The target is the plasmid pRiA4b Orf3-like domain-containing protein from unclassified Flavobacteriaceae.

Target sequence: MIYRFRIVLDAEEDIFRDLELENRSTFEDLHNTIIQSFGLSGHEMATFYVTDDEWNQGEAIALTDMFDEPSRLMDQTTLNDIFTEEQKTALYIYDFLNMWTFFVTCVEEAESVSGVSYPHLVFSHGNVPDEAPPKQYEQADGKSSDLDHESWEDNGYPDDEWY

Starting minibinder: SIDRYTEEELREVEELAREYGLYDEFMEIYDRITELQQARYIFFLKLLGRGRGKMSREKFVEKLQEFLSLFRRSVEEYAARRAQ

Computed backbone of the complex, before any changes:
């Protein structure tokens, strides 16, 4: 089985990539595929956050454990451990100084195609800017950007289930 | 907010860096980045500092050095891209 993802850069313009990965791939495989499809160096710190359908941050899945907090690691977490019929979305944040932010949606599950190599870039739209775009993501009350940062301040990792 | 910091927060992180003998390394990065980047830098160093009581001094120094090295790499890669 494969998952089809739509990966949208948080930017004013429409910039996205559609990717296909085997469902037993790791979050590190997804991280590397995102980096390659957007032309980023891949040398910076990164994390995923599992989200609700309103993009409120939940559990972190980190590239490395820098903060000595219990968290999942990307290389130890498979995509099918996280993405289910009830769980379709995550945030991906790359480079903690510049905060490249991506909306990750698992849009389809399908059987793998014989003779096709995975991971597989399905579609590419928009040119990636040279610098991280200004944050566009925000909840209607303005707390979404503060919430993302407040959850890190409160517990070291997101604990935001009531958003 | 991750996008802003106070003088108190800066002093807290400066004291952290001095305590572990990494003040010069901290300031080298701090002096080369934008105000927005400084806020994020301070935020994540404060977060890292919450862990110092949970491990040995030696292990924490290693984590702090690794963290500073990753941020320095980010600064250097950005500078290299602009030069091209």
């Amino acid at each position: 089985m494969i998952y089809r993802f739509r990966i949208v850069l948080d930017a004013e313009e429409d910039i996205f990539r559609d990717l296909e990965l085997e469902n037993r791939s790791t979050f590190e495989d997804l991280h590397n595929t995102i980096i390659q499809s957007f032309g980023l160096s891949g040398h910076e710190m990164a994390t995923f956050y599992v989200t609700d359908d309103e993009w409120n941050q939940g559990e972190a899945i980190a590239l490395t454990d820098m903060f000595d907090e219990p968290s999942r690691l990307m290389d130890q977490t498979t995509l099918n451990d996280i993405f289910t019929e009830e769980q379709k979305t995550a945030l991906y944040i790359y480079d903690f100084l510049n905060m490249w932010t991506f909306f990750v949606t698992c849009v389809e599950e399908a059987e793998s195609v014989s003779g096709v190599s995975y991971p597989h870039l399905v579609f590419s739209h928009g040119n990636v800017p040279d610098e991280a775009p200004p944050k566009q993501y925000e909840q209607a009350d303005g707390k979404s950007s503060d919430l993302d940062h407040e959850s890190w301040e409160d517990n070291g990792y997101p604990d935001d289930e009531w958003y | 907010s991750i996008d802003r910091y106070t003088e108190e927060e800066l002093r807290e992180v400066e004291e952290l860096a001095r305590e572990y003998g990494l003040y010069d390394e901290f300031m080298e990065i701090y002096d080369r980045i934008t105000e927005l980047q400084q806020a994020r830098y301070i935020f994540f160093l404060k977060l890292l500092g919450r862990g110092r009581g949970k491990m040995s001094r030696e292990k924490f120094v290693e984590k702090l050095q690794e963290f500073l090295s990753l941020f320095r790499r980010s600064v250097e890669e950005y500078a290299a891209r602009r030069a091209q």

Every structure and binding effect described here is computed rather than measured.

Problem. The binder's F44, on helix 3, rests against target F67 and F96, while its S1, K54 and V75 only graze the target. What do S1N, F44L, K54N and V75F do together?

Solution. Predicted binding is greatly reduced, and no reliable complex emerges. Losing the aromatic ring at 44 may contribute, but four simultaneous mutations obscure the cause.

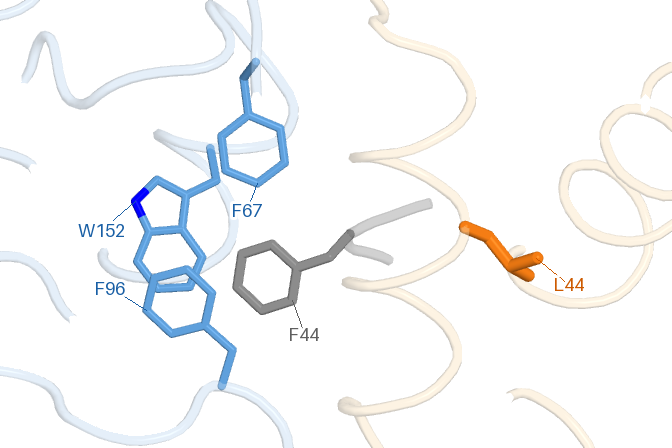
F44L on the earlier pose near target F67, F96 and W152, with the old side chain gray, the new one orange and target residues blue. Dashes in these pictures mark polar contacts in a single prediction; the description keeps to bonds found in a majority of the models.

Problem. Binder Q37 touches target L97 and hydrogen-bonds to target N98; binder E77, on helix 4, hydrogen-bonds to target S41. How does a mutant with Q37M and E77D fare?

Solution. The calculation strongly disfavors it and cannot place it with confidence. Methionine lacks glutamine's amide and aspartate is shorter than glutamate, so both hydrogen bonds may suffer.

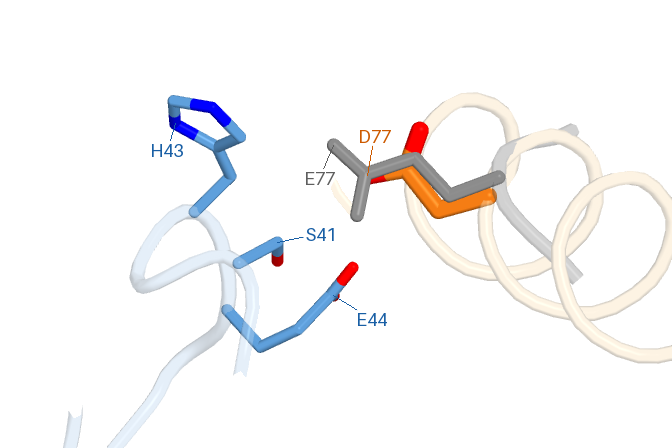
E77D on the earlier pose, beside target S41, H43 and E44.

Problem. Binder I2, in the opening loop, contacts target M99, and binder L47 lies against target F67. What follows from I2P and L47K?

Solution. Predicted binding is improved, making this the running best. The binder shifts but keeps both contacts, and K47 adds a salt bridge to target E69. Lysine probably suits this spot because its hydrocarbon stem covers the ring while its charged tip reaches the acid.

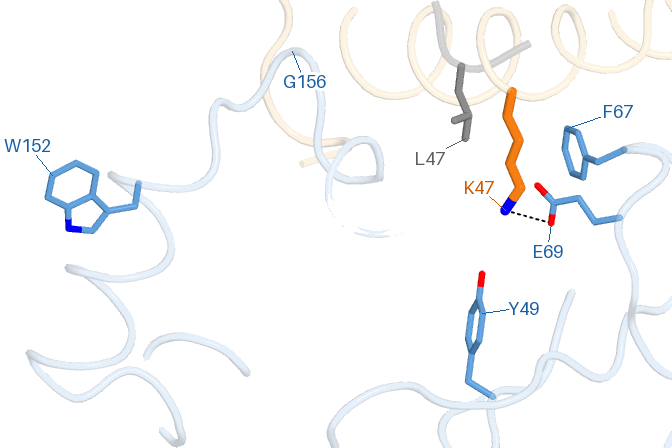
L47K among target Y49, F67 and E69.

Problem. The binder's loop residue I33 brushes target L97. Does I33M matter?

Solution. Predicted binding is essentially unchanged, and I33 stays. Methionine sits more fully against target L97, but binder S74 loses a hydrogen bond to target E44, perhaps offsetting the gain.

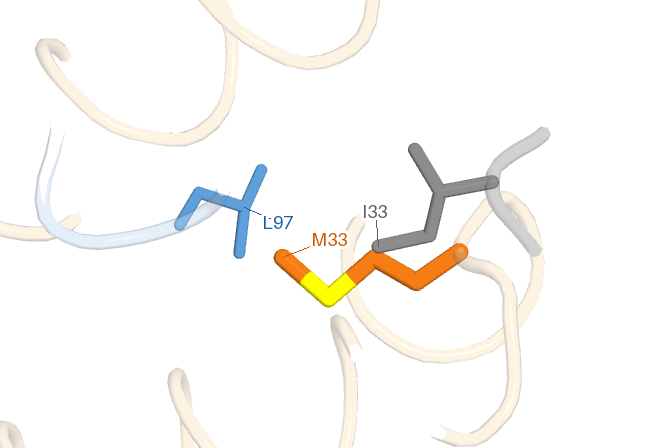
I33M next to target L97.

Problem. Binder E9, on helix 1, has no lasting target contact, and binder G51 skims target D68. What is the effect of E9R with G51S?

Solution. The pair is predicted to be very harmful. R9 finds no steady partner, and S51 only grazes target F67 and D68. The binder moves, gaining some contacts but losing others, including its D3 salt bridge to target K135. The contacts do not reveal which mutation is responsible.

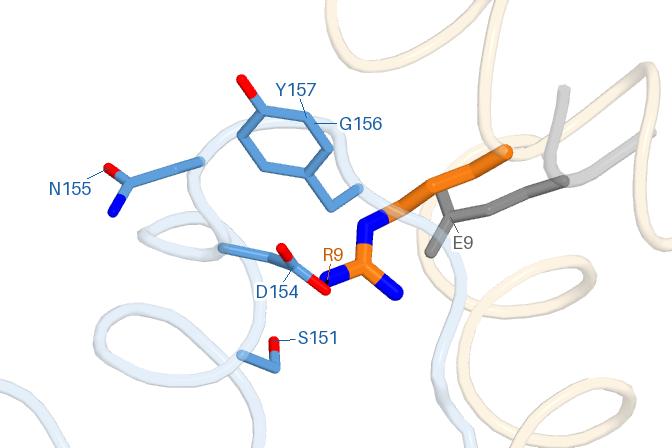
E9R near target S151, D154, N155 and Y157.

Problem. Binder Y41 lightly touches target L97, and binder L70 leans on target M45. How do Y41V and L70M perform?

Solution. They are predicted to weaken binding. Both positions keep their partners, but the pose shifts, separating binder P2 from target M99 and binder L48 from target M66. The cost may therefore be indirect.

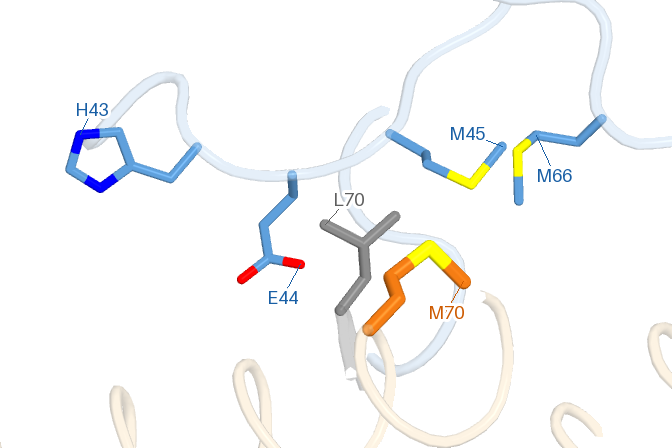
L70M with target H43, E44, M45 and M66.

Problem. Binder R4 has no steady partner, while binder I33 sits at the edge of target L97. What happens with R4H and I33S?

Solution. Predicted binding is sharply reduced. Neither new residue holds a target contact, and binder P2 leaves target M99. Since methionine is tolerated at 33, this position may need a hydrophobic side chain, though R4H could also contribute.

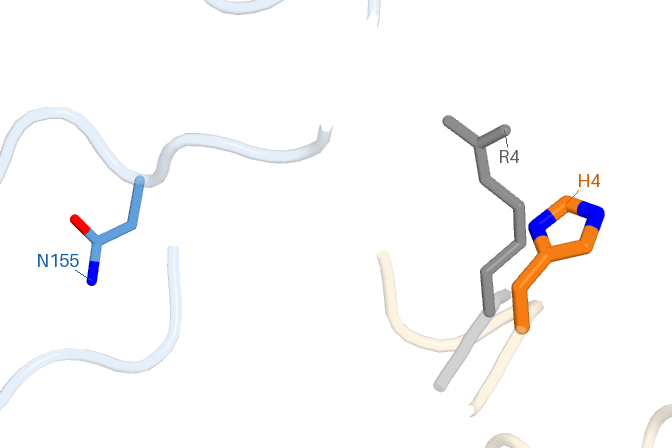
R4H near target N155.

Problem. Binder R40 hydrogen-bonds to the backbone of target L97 and N98 and lies against target M99. What does R40Q do alone?

Solution. It is predicted to weaken binding severely, leaving no dependable pose. Backbone hydrogen bonds demand precise geometry, and glutamine may hold its polar end in an unsuitable place.

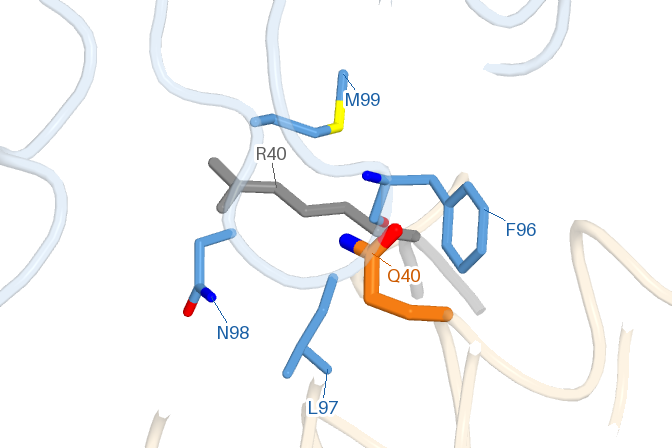
R40Q beside target F96, L97, N98 and M99.

Problem. Binder R73, on helix 4, rests on target H43. What comes of trimming it with R73A?

Solution. The mutation is predicted to be harmless, though it is not adopted. Alanine makes no steady contact, suggesting that the packing against target H43 is worth little.

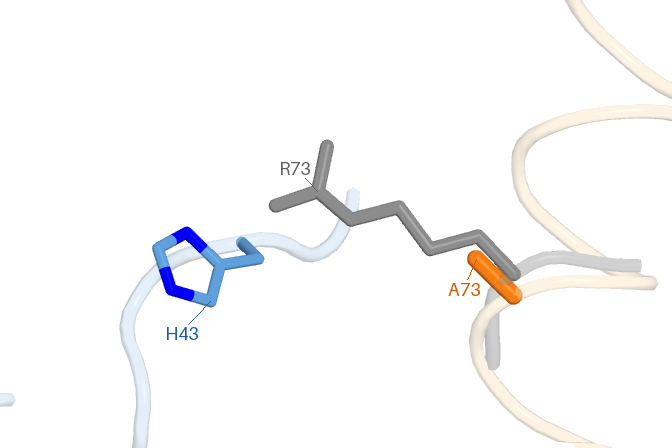
R73A next to target H43.

Problem. The binder's F67 contacts the target's M45 and F67, and binder L70 also meets target M45. How do F67L and L70S change things?

Solution. The calculation favors this mutant, which becomes the running best. Both smaller residues still touch target M45, and S70 hydrogen-bonds to target E44. Less bulk may let the binder resettle, as its K54 now forms a salt bridge with target D68.

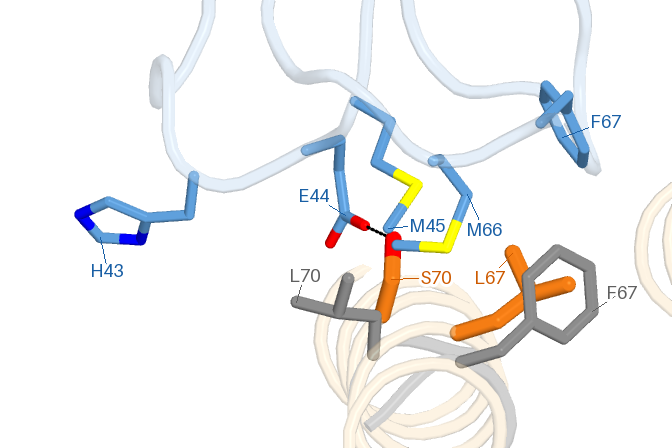
Binder F67L and L70S facing target H43, E44, M45, M66 and F67.

Problem. Binder R40 bonds to the backbone of target L97 and N98, and binder F44 meets target F67 and F96. Binder E66 touches target M45 and M66, while binder R4 remains free. What results from R4S, R40N, F44Y and E66T?

Solution. The set is predicted to strengthen binding, and all four are carried forward. N40 keeps the backbone bond to target L97, so arginine is not essential here. Y44 extends its packing to target M99, T66 retains target M66, and S4 has no partner. Binder S1 also gains target M99 and K135. Fuller coverage of target M99 may explain the gain, but no single mutation can claim it.

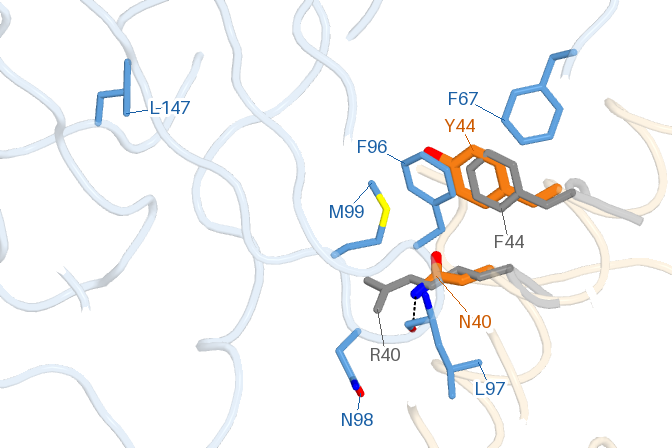
R40N and F44Y with target F67, F96, L97, N98 and M99.

Problem. Binder Y44 now spans target F67, F96 and M99. What about Y44I?

Solution. Predicted binding is reduced. Isoleucine reaches both phenylalanines but misses target M99, and binder S1 and T66 lose contacts as the pose moves. A flat ring apparently covers this patch better than a short, branched chain.

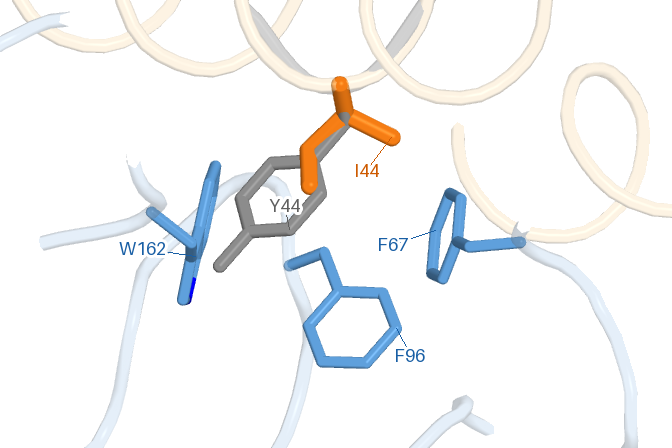
Y44I near target F67, F96 and W162, with the old binder laid onto the new pose.

Problem. Neither binder F43, on helix 3, nor V61, on helix 4, steadily touches the target. What do F43Y and V61R bring?

Solution. They are strongly disfavored by the calculation, which finds no convincing complex. Interface contacts do not explain this; more polar side chains might disturb packing between the binder's own helices.

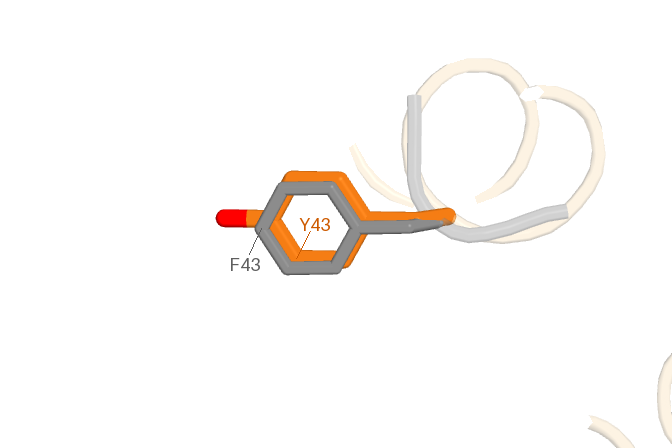
F43Y, with no target residue close enough to draw.

Problem. Binder S1 touches target M99 and makes a backbone hydrogen bond to target K135. Binder R73 now bonds to the backbone of target H43 and forms a salt bridge with target E44. How do S1R and R73L fare?

Solution. Predicted binding is about unchanged, so the running best stands. R1 adds a hydrogen bond to the backbone of target M99, while L73 touches target H43 and E44 without polar bonds. The effects may cancel, or both may be small.

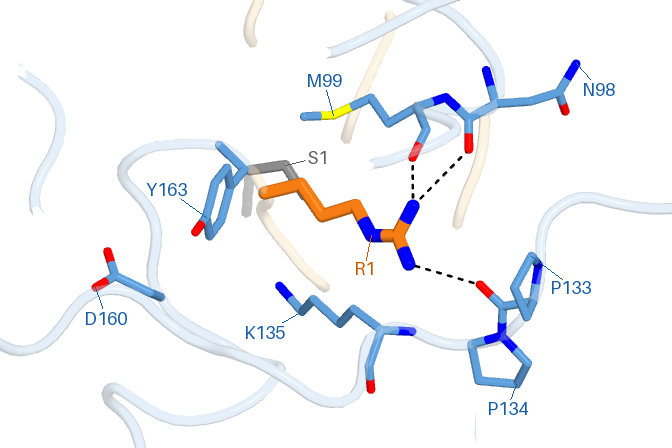
S1R near target N98, M99, P134 and K135.

Problem. Binder Y44, L48 and F71 together cover target M66, F67, F96, L97 and M99, and binder Y78 hydrogen-bonds to target E131. What happens with Y44W, L48K, F71K and Y78T?

Solution. The combination is predicted to be highly harmful, and no trustworthy pose remains. Burying two lysines against hydrophobic residues is a likely cause, although the bulkier W44 or shorter T78 may add to it.

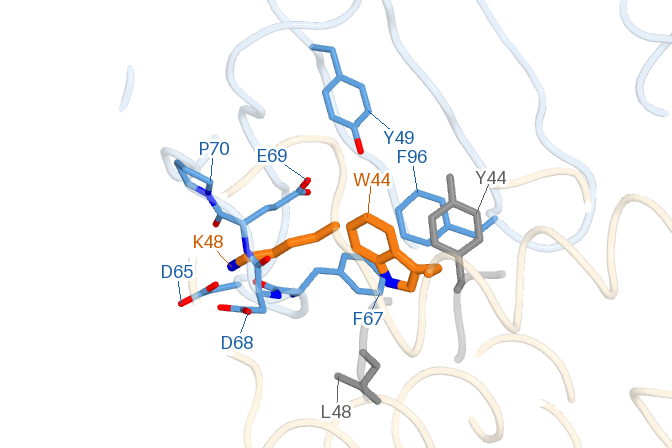
Y44W and L48K on the earlier pose, near target Y49, F67, D68 and F96.

Problem. Binder Q37 still contacts target L97 and hydrogen-bonds to target N98. Binder E77 hydrogen-bonds to target S41 and H43, close to the like charge of target E44. What do Q37M and E77M yield?

Solution. Predicted binding is greatly reduced, with the binder's placement uncertain. Any relief from charge repulsion seems outweighed by lost hydrogen bonds. Both mutants containing Q37M also alter E77, so the two positions cannot be judged separately.

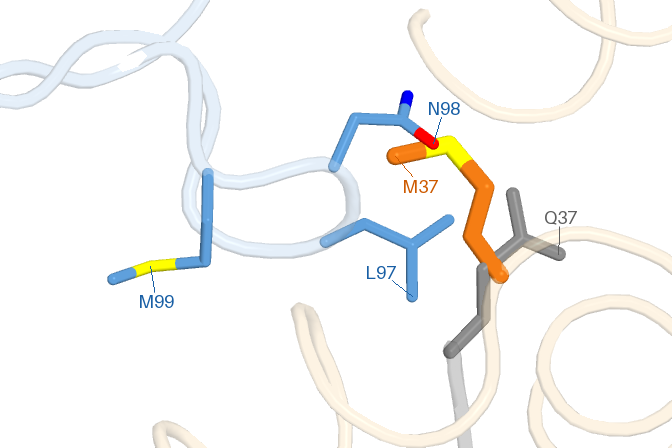
Q37M on the earlier pose, beside target L97, N98 and M99.

Problem. Binder Y41 makes only glancing contact with target L97. What does Y41V do by itself?

Solution. It is predicted to be helpful and joins the running best. Valine also just grazes target L97, and binder S1 loses its hydrogen bond to target K135, so the contacts do not explain the gain. The earlier setback with Y41V may reflect L70M or the different surrounding sequence.

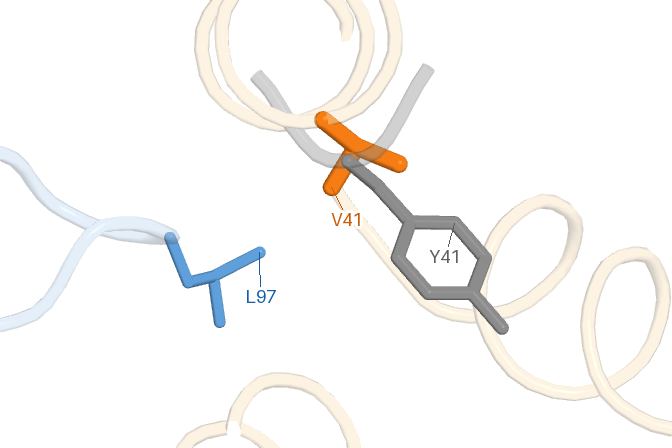
Y41V next to target L97.

This last mutant is the best overall, with predicted binding greatly improved over the start. It carries I2P, R4S, R40N, Y41V, F44Y, L47K, E66T, F67L and L70S.

Final sequence: SPDSYTEEELREVEELAREYGLYDEFMEIYDRITELQQANVIFYLKKLGRGRGKMSREKFVEKLQTLLSSFRRSVEEYAARRAQ

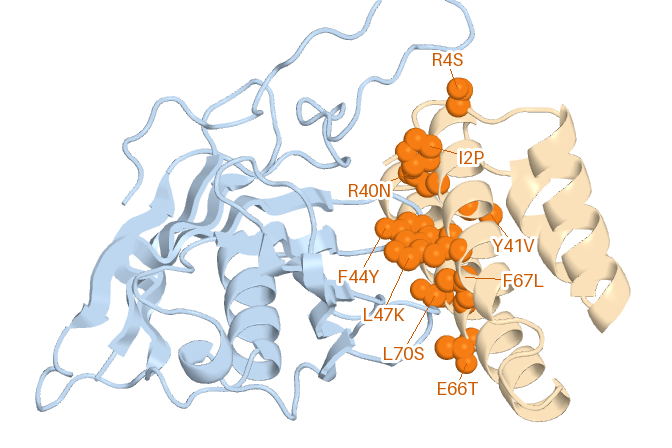
The final complex, with the target pale blue, the binder pale orange and side chains that differ from the start as orange spheres.

The predictions favor a binder that covers the target's hydrophobic M66, F67, F96, L97 and M99, using tyrosine at 44 and nonpolar residues at 48 and 71. Around that patch they favor well-placed polar groups: Q37 for target N98, N40 for the backbone of target L97, K47 for target E69, E77 for target S41 and Y78 for target E131. Smaller side chains are preferred at binder 41 and, as a pair, at 67 and 70, while 73 is tolerant.

The calculations disfavor glutamine at binder 40 and isoleucine at 44. Less directly, through combined mutations, they argue against lysines at 48 and 71, serine at 33, giving up the hydrogen bonds at 37 and 77, and adding polarity at 43 and 61.